# Reshaping a minibinder against a Knr4/Smi1-like protein

The surface this binder covers is made mostly of loops, rich in aromatic side chains and bordered by helices. It belongs to a Knr4/Smi1-like domain-containing protein from Mollisiaceae, and the sequence shown may be just one domain.

Target: MAESSTSIPPTGPLSRDEIVAIVTNFYTFLTTYPFLLPEHIKTPPASGWPSSTVDIWRKMGKSEAVLDLLAHLPYIDASYWDWFSDTKPINYIGRLPLRRLNEFRWEDKRSHFEPFSMKLSKDVFSLTEGYNYGKWLLVDLKAGTITDYSMLGGPSPDGEEEAGDEGWRLYPTVPIKQFFDACIDKMSGASIGKNRNYVRV

Starting minibinder, 83 residues: VLEAFREALREAARAPSPEEAARILKPVPREHGDDPIFQRLVREMQRSNAADSPFGFNPFSGPGFSPEAALEFLEAFEARVLR

Predicted complex (target, then binder):
């Protein structure tokens, strides 16, 4: 399906800038903890990341609205740092060898950007790679939601639906802002409890 | 890298606040973040403390952080890896 080269209208309930602000605020908050440094947050210039990085994702079928968002998002560049267990934040402008971006090589690498047996729609992308049994945090730009798609025996559509592009929607889904607010609340430790597994300030 | 980390953890355990503990610990990833041993240690700590935390990956990245627990983990890690 050919995309028009027109301006990028709002696709869903949140604007590009609103989503960028939410994510930036959350990543900045993360740097108040010991092992994610402020310098690990790579922030684009006001004009966004270079258009060459955006063209790659167009070839992979993402909408202009998704490309525009990916071009303005901050990214975490810390190889040892996982968001949740086995859940690595995806850096869409990270170092990808040009050889690996050709169409033949992309099919081999898609498993790092989308759950292995799935092809996400043009307005959906993942914030994280859920390797092993980690979490794929699937952003639906049109709906304005994040879905926590975990391969650890969460609800699965039957076999036919598992092969389809929309079976993941049965997984826990909340509005984008609500997701990040909840993460911050847990991590700020609504209590100053001394349980070693509890969120705290 | 392990000695620097141990020293920072001991100092962080005596810190008066989580913010000061974080400040004490940040030189470690700044100086050693690319060291394969450090990276392995951090990933293994994440897995050992993963239950139910939004930080279920890294005991140093969230409110469940305990310098004492991290020191115990580091000693076990040293015994296993450096044997």
């Amino acid at each position: 399906m050919a995309e028009s080269s027109t301006s990028i209208p709002p696709t869903g309930p949140l604007s590009r800038d609103e989503i960028v602000a939410i994510v930036t605020n959350f990543y900045t908050f993360l740097t108040t903890y010991p092992f994610l440094l402020p310098e690990h947050i790579k922030t684009p210039p006001a004009s966004g990341w270079p258009s060459s990085t955006v063209d790659i994702w167009r070839k992979m079928g993402k909408s202009e609205a998704v490309l525009d968002l990916l071009a303005h998002l901050p990214y975490i560049d810390a190889s040892y740092w996982d968001w949740f267990s086995d859940t690595k934040p995806i850096n869409y402008i990270g170092r990808l060898p040009l050889r690996r971006l050709n169409e033949f090589r992309w099919e081999d690498k898609r498993s790092h950007f989308e759950p292995f047996s799935m092809k996400l729609s043009k307005d959906v992308f993942s914030l994280t790679e859920g390797y092993n049994y980690g979490k794929w945090l699937l952003v639906d730009l049109k709906a304005g939601t994040i879905t926590d798609y975990s391969m650890l025996g969460g609800p699965s559509p039957d076999g036919e639906e598992e092969a389809g592009d929309e079976g993941w929607r049965l997984y826990p889904t909340v509005p984008i802002k609500q997701f990040f607010d909840a993460c911050i609340d847990k991590m700020s430790g609504a209590s100053i409890g001394k349980n070693r597994n509890y969120v705290r300030v | 890298v392990l000695e620097a980390f141990r020293e920072a953890l001991r100092e962080a355990a005596r810190a008066p606040s989580p913010e000061e503990a974080a400040r004490i610990l940040k030189p470690v990833p700044r100086e050693h973040g690319d060291d394969p041993i450090f990276q392995r240690l951090v990933r293994e700590m994440q897995r050992s403390n993963a239950a139910d935390s939004p930080f279920g990956f890294n005991p140093f990245s969230g409110p469940g952080f305990s310098p004492e627990a991290a020191l115990e983990f580091l000693e076990a890690f040293e015994a296993r890896v450096l044997r």

All structures and binding outcomes here are computed predictions, and none comes from an experiment.

The binder faces the target with three helices and a long loop that follows the third. Each variant is made from the best design so far and compared with it. Its substitutions arrive together, so their separate effects can only be inferred. Target residues are always identified as such, and all others are the binder's.

## P54F, F57R and G62F

Does predicted binding go up, go down or stay flat with these loop substitutions? Down. F57 packs against target F84, whereas arginine only grazes target S85 as the binder shifts. The new F62 reaches target M187, but F54 merely brushes target K135. Trading an aromatic contact for a charged side chain may cost more than the added rings return.

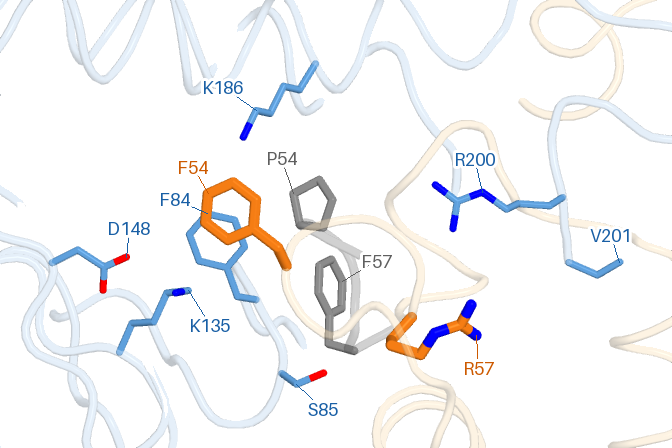
F57R and P54F near target F84, S85 and K135, with the old binder laid onto the new pose (old side chains gray, new ones orange, target residues blue). These views use one predicted model apiece and draw its polar contacts as dashes; the text goes by what most predictions agree on, which may be fewer bonds.

## K26Y, P29A and R43Q

Is this variant predicted to hold the target as well as before? No, far less well, and it has no reliable placement. On helix 2, K26 donates hydrogen bonds to the target backbone at T31, Y33 and L36, while P29 rests on target F35 and L37. On helix 3, R43 forms a salt bridge with target D82. Losing both positive charges and trimming a nonpolar contact plausibly loosens both helices.

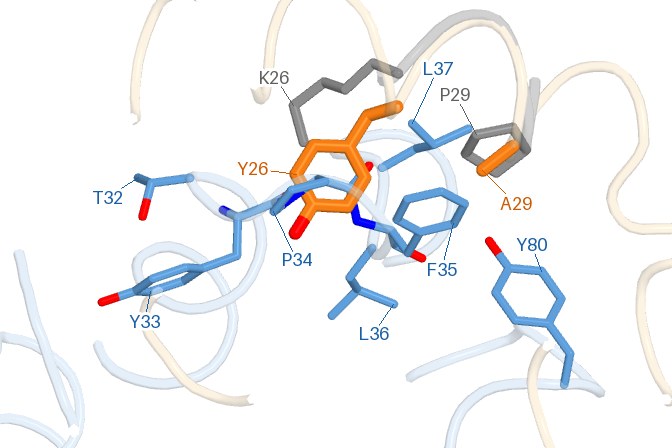
K26Y and P29A beside target P34, F35 and L37, with the variant laid onto the earlier pose.

## P18Y, P29W and Q46Y

Could these aromatic substitutions weaken the interaction? Yes, the prediction is much weaker, with no dependable pose. P18 has no lasting contact to lose. Tryptophan may be too bulky for P29's place against target F35 and L37, and tyrosine removes the Q46 amide that hydrogen-bonds to the backbone of target Y80.

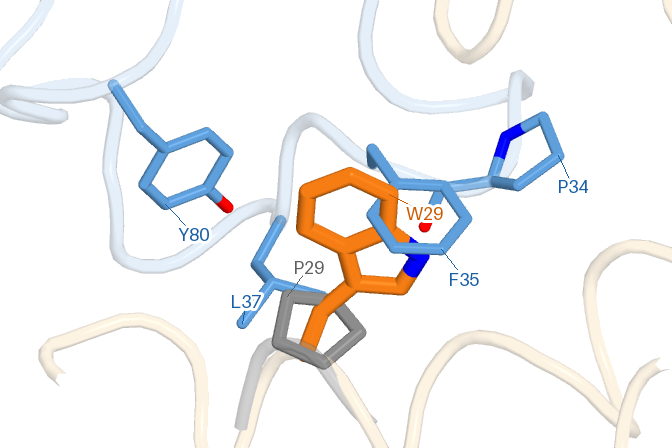
P29W near target F35, L37 and Y80, with the variant laid onto the earlier pose.

## P18Y, K26Y and F57M

Which way does predicted binding move here? Sharply down, leaving the binder's position uncertain. Tyrosine again removes lysine's amino group, a good partner for backbone carbonyls, while flexible methionine replaces the flat ring against target F84. P18Y and K26Y have each appeared in another poor variant, but never alone.

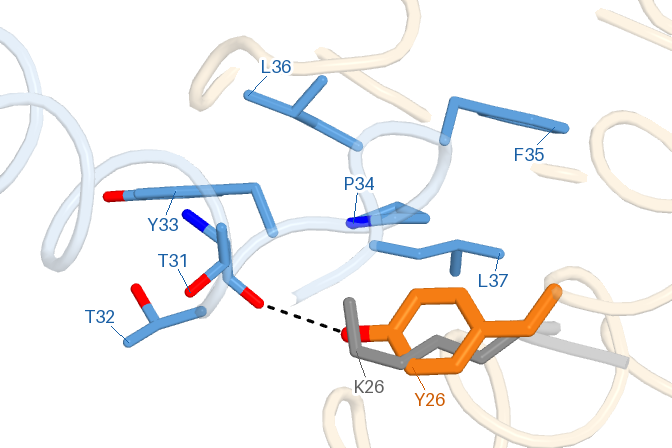
K26Y beside the target stretch from T31 to L37.

## Q39E, Q46H and P63R

Does the modelled grip stay as firm as before? No, it weakens. E39 on helix 3 still lies against target Y80 but lacks glutamine's hydrogen bond to target S79. H46 trades the backbone bond at target Y80 for one at target S85. In the loop, R63 gives up proline's packing on target Y33 and only skims target M187. The shifted binder gains contacts through P29 and F55, apparently too little to compensate.

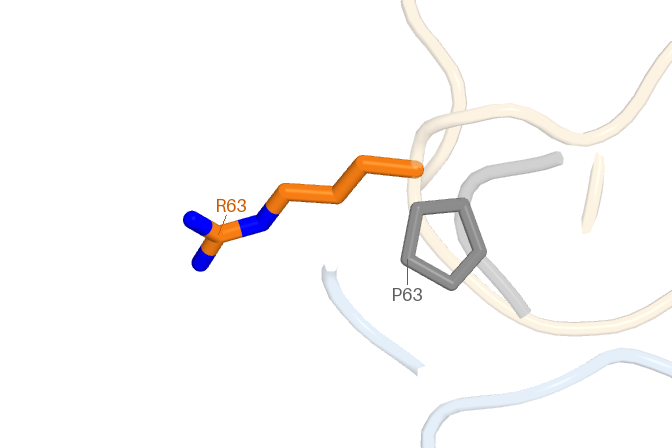
P63R with the old binder laid onto the new pose, where no target residue is close enough to be drawn.

## E19R, A50E and F57L

Might these substitutions weaken predicted binding? Yes, greatly, and no convincing pose emerges. E19 makes no sustained contact, and A50 only brushes target S85. Leucine keeps position 57 hydrophobic but lacks a ring to lay against target F84. A glutamate at 50 might also be repelled by the acidic target residues D82 and D86.

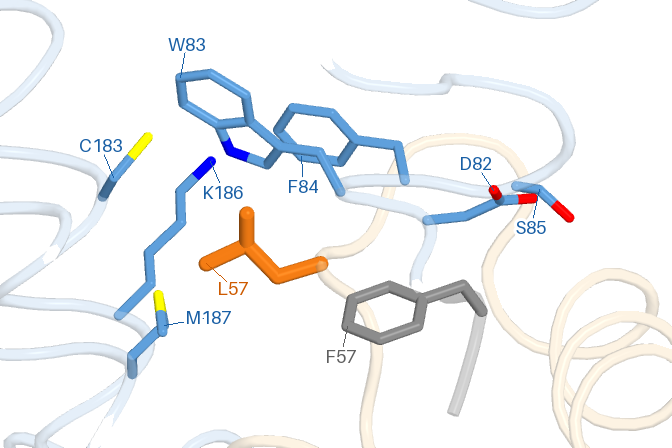
F57L near target W83, F84 and M187, with the variant laid onto the earlier pose.

## R30Y, G33Y and A50K

Does computed binding rise, fall or hold level? It falls a long way, and the binder cannot be placed with confidence. R30 on helix 2 lies against target L37 and forms a salt bridge with target E39, which tyrosine cannot reproduce. The loop residues G33 and A50 only skim the target, though replacing glycine with a large ring may strain the connection between helices.

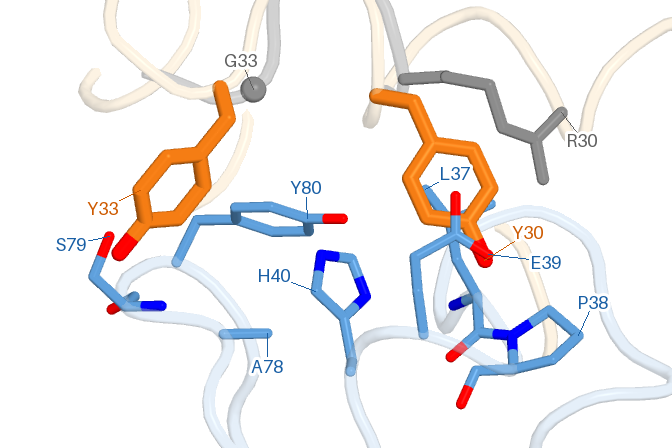
R30Y and G33Y near target L37, E39 and Y80, with the variant laid onto the earlier pose.

## R30H, F57M and G64A

Is this variant expected to hang on just as well? No, it does much worse and has no trustworthy pose. Histidine is shorter than arginine and mostly neutral, making it a poor partner for target E39. The F57 ring is lost again, and alanine may restrict the loop where G64 passes target N195 and Y198.

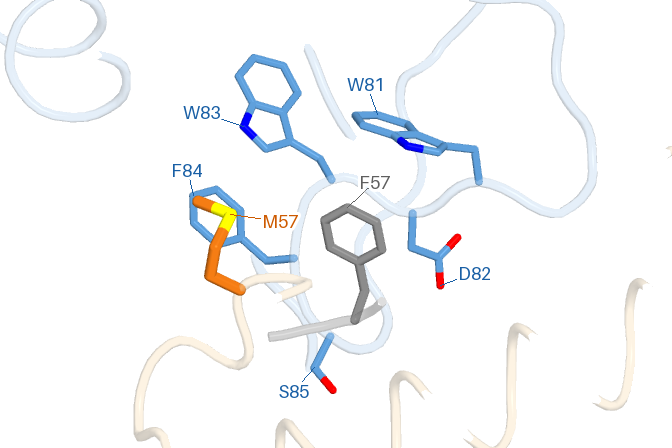
F57M near target W83, F84 and S85, with the variant laid onto the earlier pose.

## K26R, N58E and F60Y

Could this set loosen the modelled complex? Yes, severely, leaving its arrangement uncertain. Arginine keeps the charge of K26, but its broad tip may fit the target backbone less well. Tyrosine adds a hydroxyl where F60 meets the nonpolar target residues P34 and F35, and N58E adds charge at a position with no stable contact. Chemically similar replacements are not necessarily harmless.

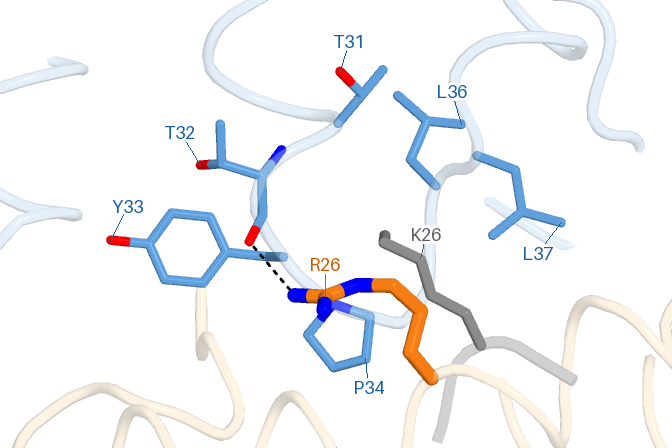
K26R beside target T31, Y33, P34 and L36.

## R43Q, S61G and P63K

Up, down or flat for predicted binding? Down. The binder shifts, and Q43 just grazes target Y80, without arginine's salt bridge to target D82 or its backbone bond to target S79. G61 loses serine's light contacts. K63 leaves target Y33 and M187, suggesting, as P63R does, that a long charged chain suits this patch poorly. The starting sequence remains the best design so far.

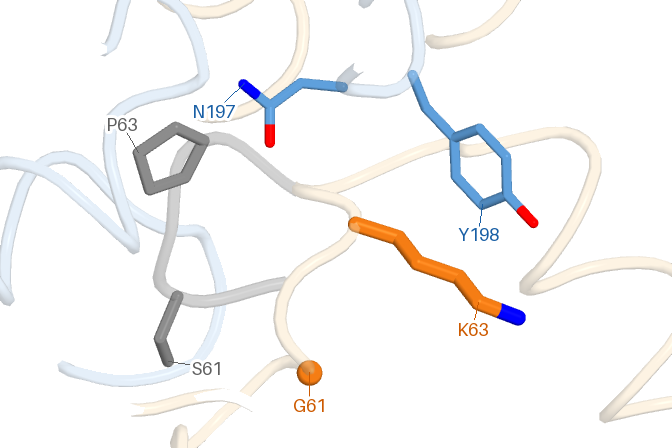
P63K and S61G with target N197 and Y198, the old binder laid onto the new pose.

## V42L, A51P and F55D

Does this variant hold on as well in the prediction? Yes, and even better. On helix 3, V42 packs against target Y80, while the longer leucine also reaches target F35, plausibly filling space between the rings. In the loop, P51 has no lasting contact and D55 only brushes target F84. The pose shifts, losing the bond from Q39 to target S79 and the salt bridge from R47 to target D86, but easing a like-charge approach between R43 and target K88. All three substitutions are carried forward.

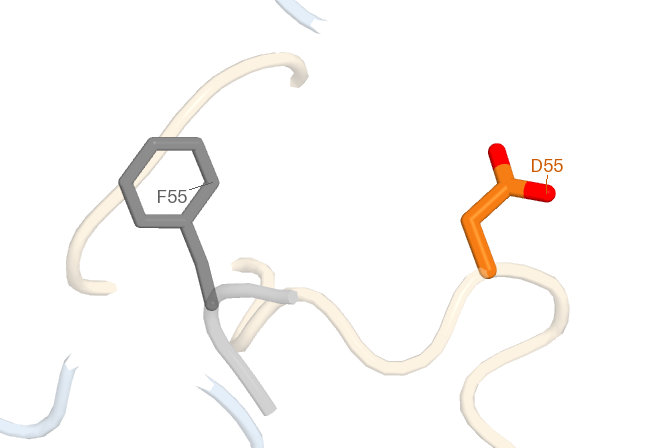
F55D with the old binder laid onto the new pose, where no target residue lies near enough to be shown.

## F5T, L25V and A50Q

Could these changes weaken the computed interaction? Yes, by a wide margin, and no reliable pose remains. F5 on helix 1 packs against target F35, and L25 on helix 2 against target P34. Threonine and valine are smaller and less suited to helices, so they may leave gaps or unsettle the fold. A50 has only a glancing contact with target S85 to lose.

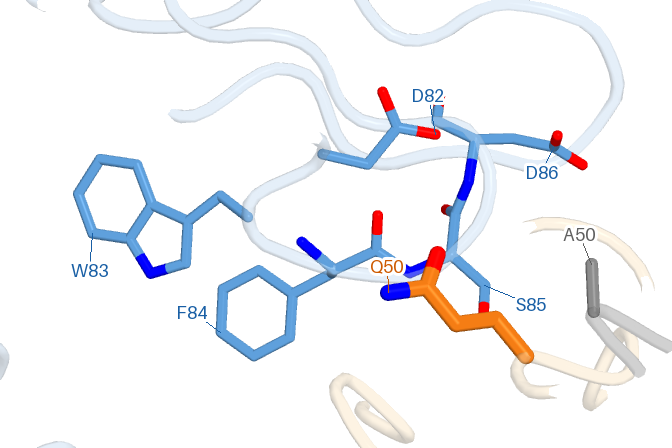
A50Q near target S85 and D86, with the variant laid onto the earlier pose.

## K26H, P29F and Q39N

Where does predicted binding go with these helix substitutions? Down. Yet H26 still hydrogen-bonds to the target backbone, F29 adds packing on target P34 and Y80, and N39 restores a bond to target S79. F5 does lose target F35, perhaps because the larger residue at 29 crowds the area. The contacts alone do not explain the decline.

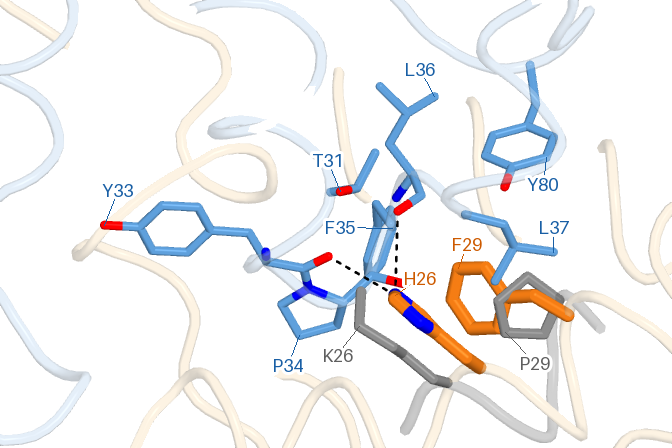
K26H and P29F among target P34, F35, L37 and Y80.

## A21M, P29V and S48E

Is the predicted hold as good as before? Yes, and better still. V29 keeps proline's contacts with target F35 and L37, and supplies the backbone NH that proline lacks, which may steady helix 2. Neither M21 nor E48 makes sustained contact. L25 now also packs on target F35, and N58 on target F84, although K26 and G56 lose hydrogen bonds to the target backbone and D55 nears the like charge of target D148. These mixed changes leave the cause open. All three substitutions join the best design so far.

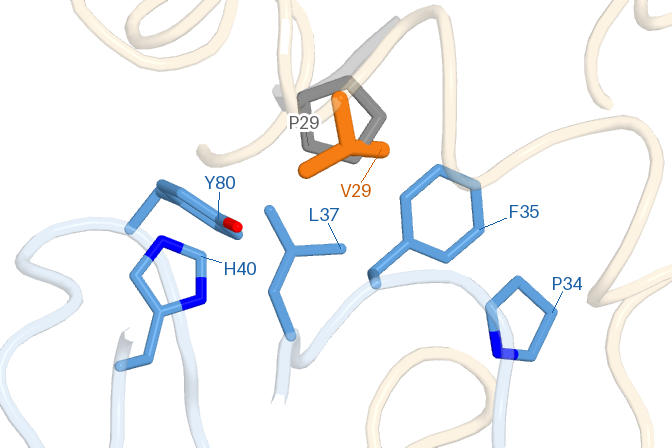
P29V beside target F35, L37 and Y80.

## F5H, A50M and D55Y

Might this variant weaken the modelled interaction? Yes, considerably. H5 loses target F35, and M50 finds no regular partner. D55 by now forms a salt bridge with target K135, which tyrosine replaces with faint contacts. The binder shifts, parting N58 from target F84 and breaking the bond from S61 to the backbone of target W83. K26 regains a backbone bond, but losses on both helix 1 and the loop probably outweigh it.

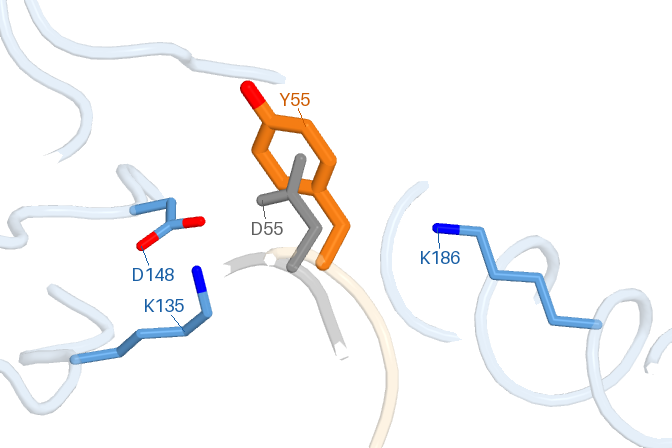
D55Y near target K135, D148 and K186.

## P16H, Q46M and P63F

Does expected binding climb, drop or stay put? It drops. H16 loses proline's faint contact with target N195. M46 packs on target Y80 and W81, but cannot replace glutamine's hydrogen bonds to the backbone of target Y80 and D82. F63 only skims the surface where proline nestles against target Y33, M187 and A190, suggesting that shape matters here as well as hydrophobicity.

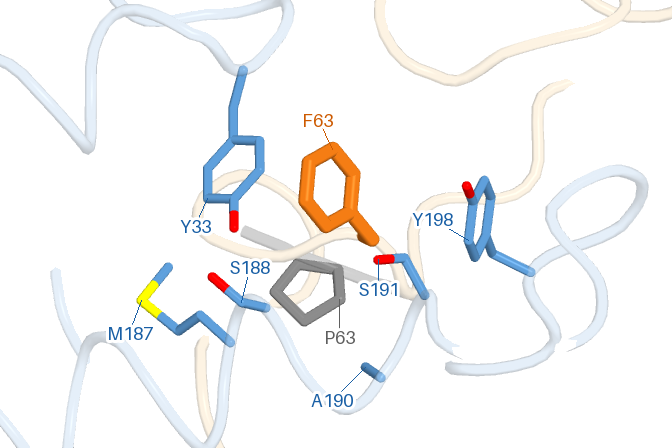
P63F near target Y33, M187, A190 and Y198.

## S17D, R30N and P63A

Is this variant predicted to keep as firm a hold? No, a far weaker one. N30 still meets target L37 but loses the salt bridge to target E39. A63 retains only target A190, and D17 loses serine's slight contact with target Y198. N58 gains a backbone bond at target D82, but S61 lets go of target W81 and W83, hinting that proline at 63 helps organize the loop.

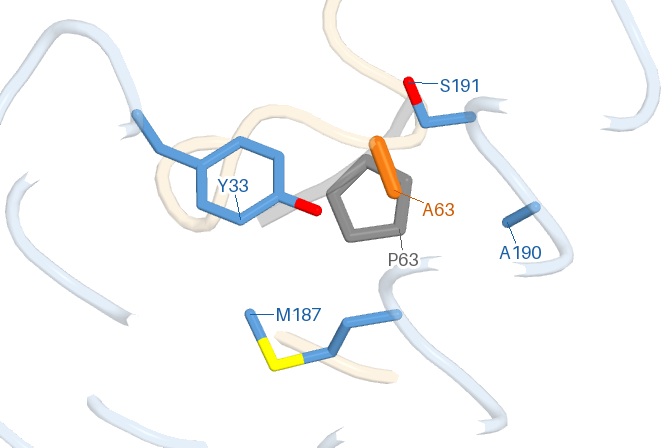
P63A near target Y33, M187 and A190.

## What this target wants from a binder

The best design overall carries A21M, P29V, V42L, S48E, A51P and F55D. It is predicted to bind far better than the starting design, with a confidently modelled interface.

Final sequence: VLEAFREALREAARAPSPEEMARILKPVVREHGDDPIFQRLLREMQRENAPDSPDGFNPFSGPGFSPEAALEFLEAFEARVLR

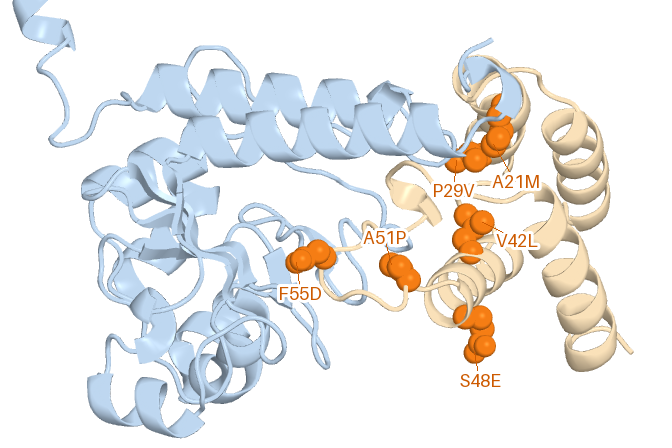
The whole final complex, with the target pale blue, the binder pale orange and side chains that differ from the start as orange spheres.

The predictions favor close nonpolar packing around target P34, F35, L37 and Y80, supplied by F5, L25, V29, L42, F60 and F65. Medium-sized side chains appear to suit positions 29 and 42, while variants with alanine or an aromatic ring at 29 fare worse.

In the long loop, they favor phenylalanine at 57, which finally sits against target W83, F84, C183, K186 and M187, and compact proline at 63, against target Y33, M187 and A190.

Around this packing, they favor well-placed polar groups: K26 and Q46 for the target backbone, R30 for target E39, and D55 for target K135. N58 and S61 help fasten the loop along target W83.

The changes to avoid, as far as grouped substitutions can show, are shrinking the hydrophobic residues around target P34 and F35, replacing F57 or P63, and giving up those polar partners. Extra bulk or extra contacts alone do not ensure stronger predicted binding.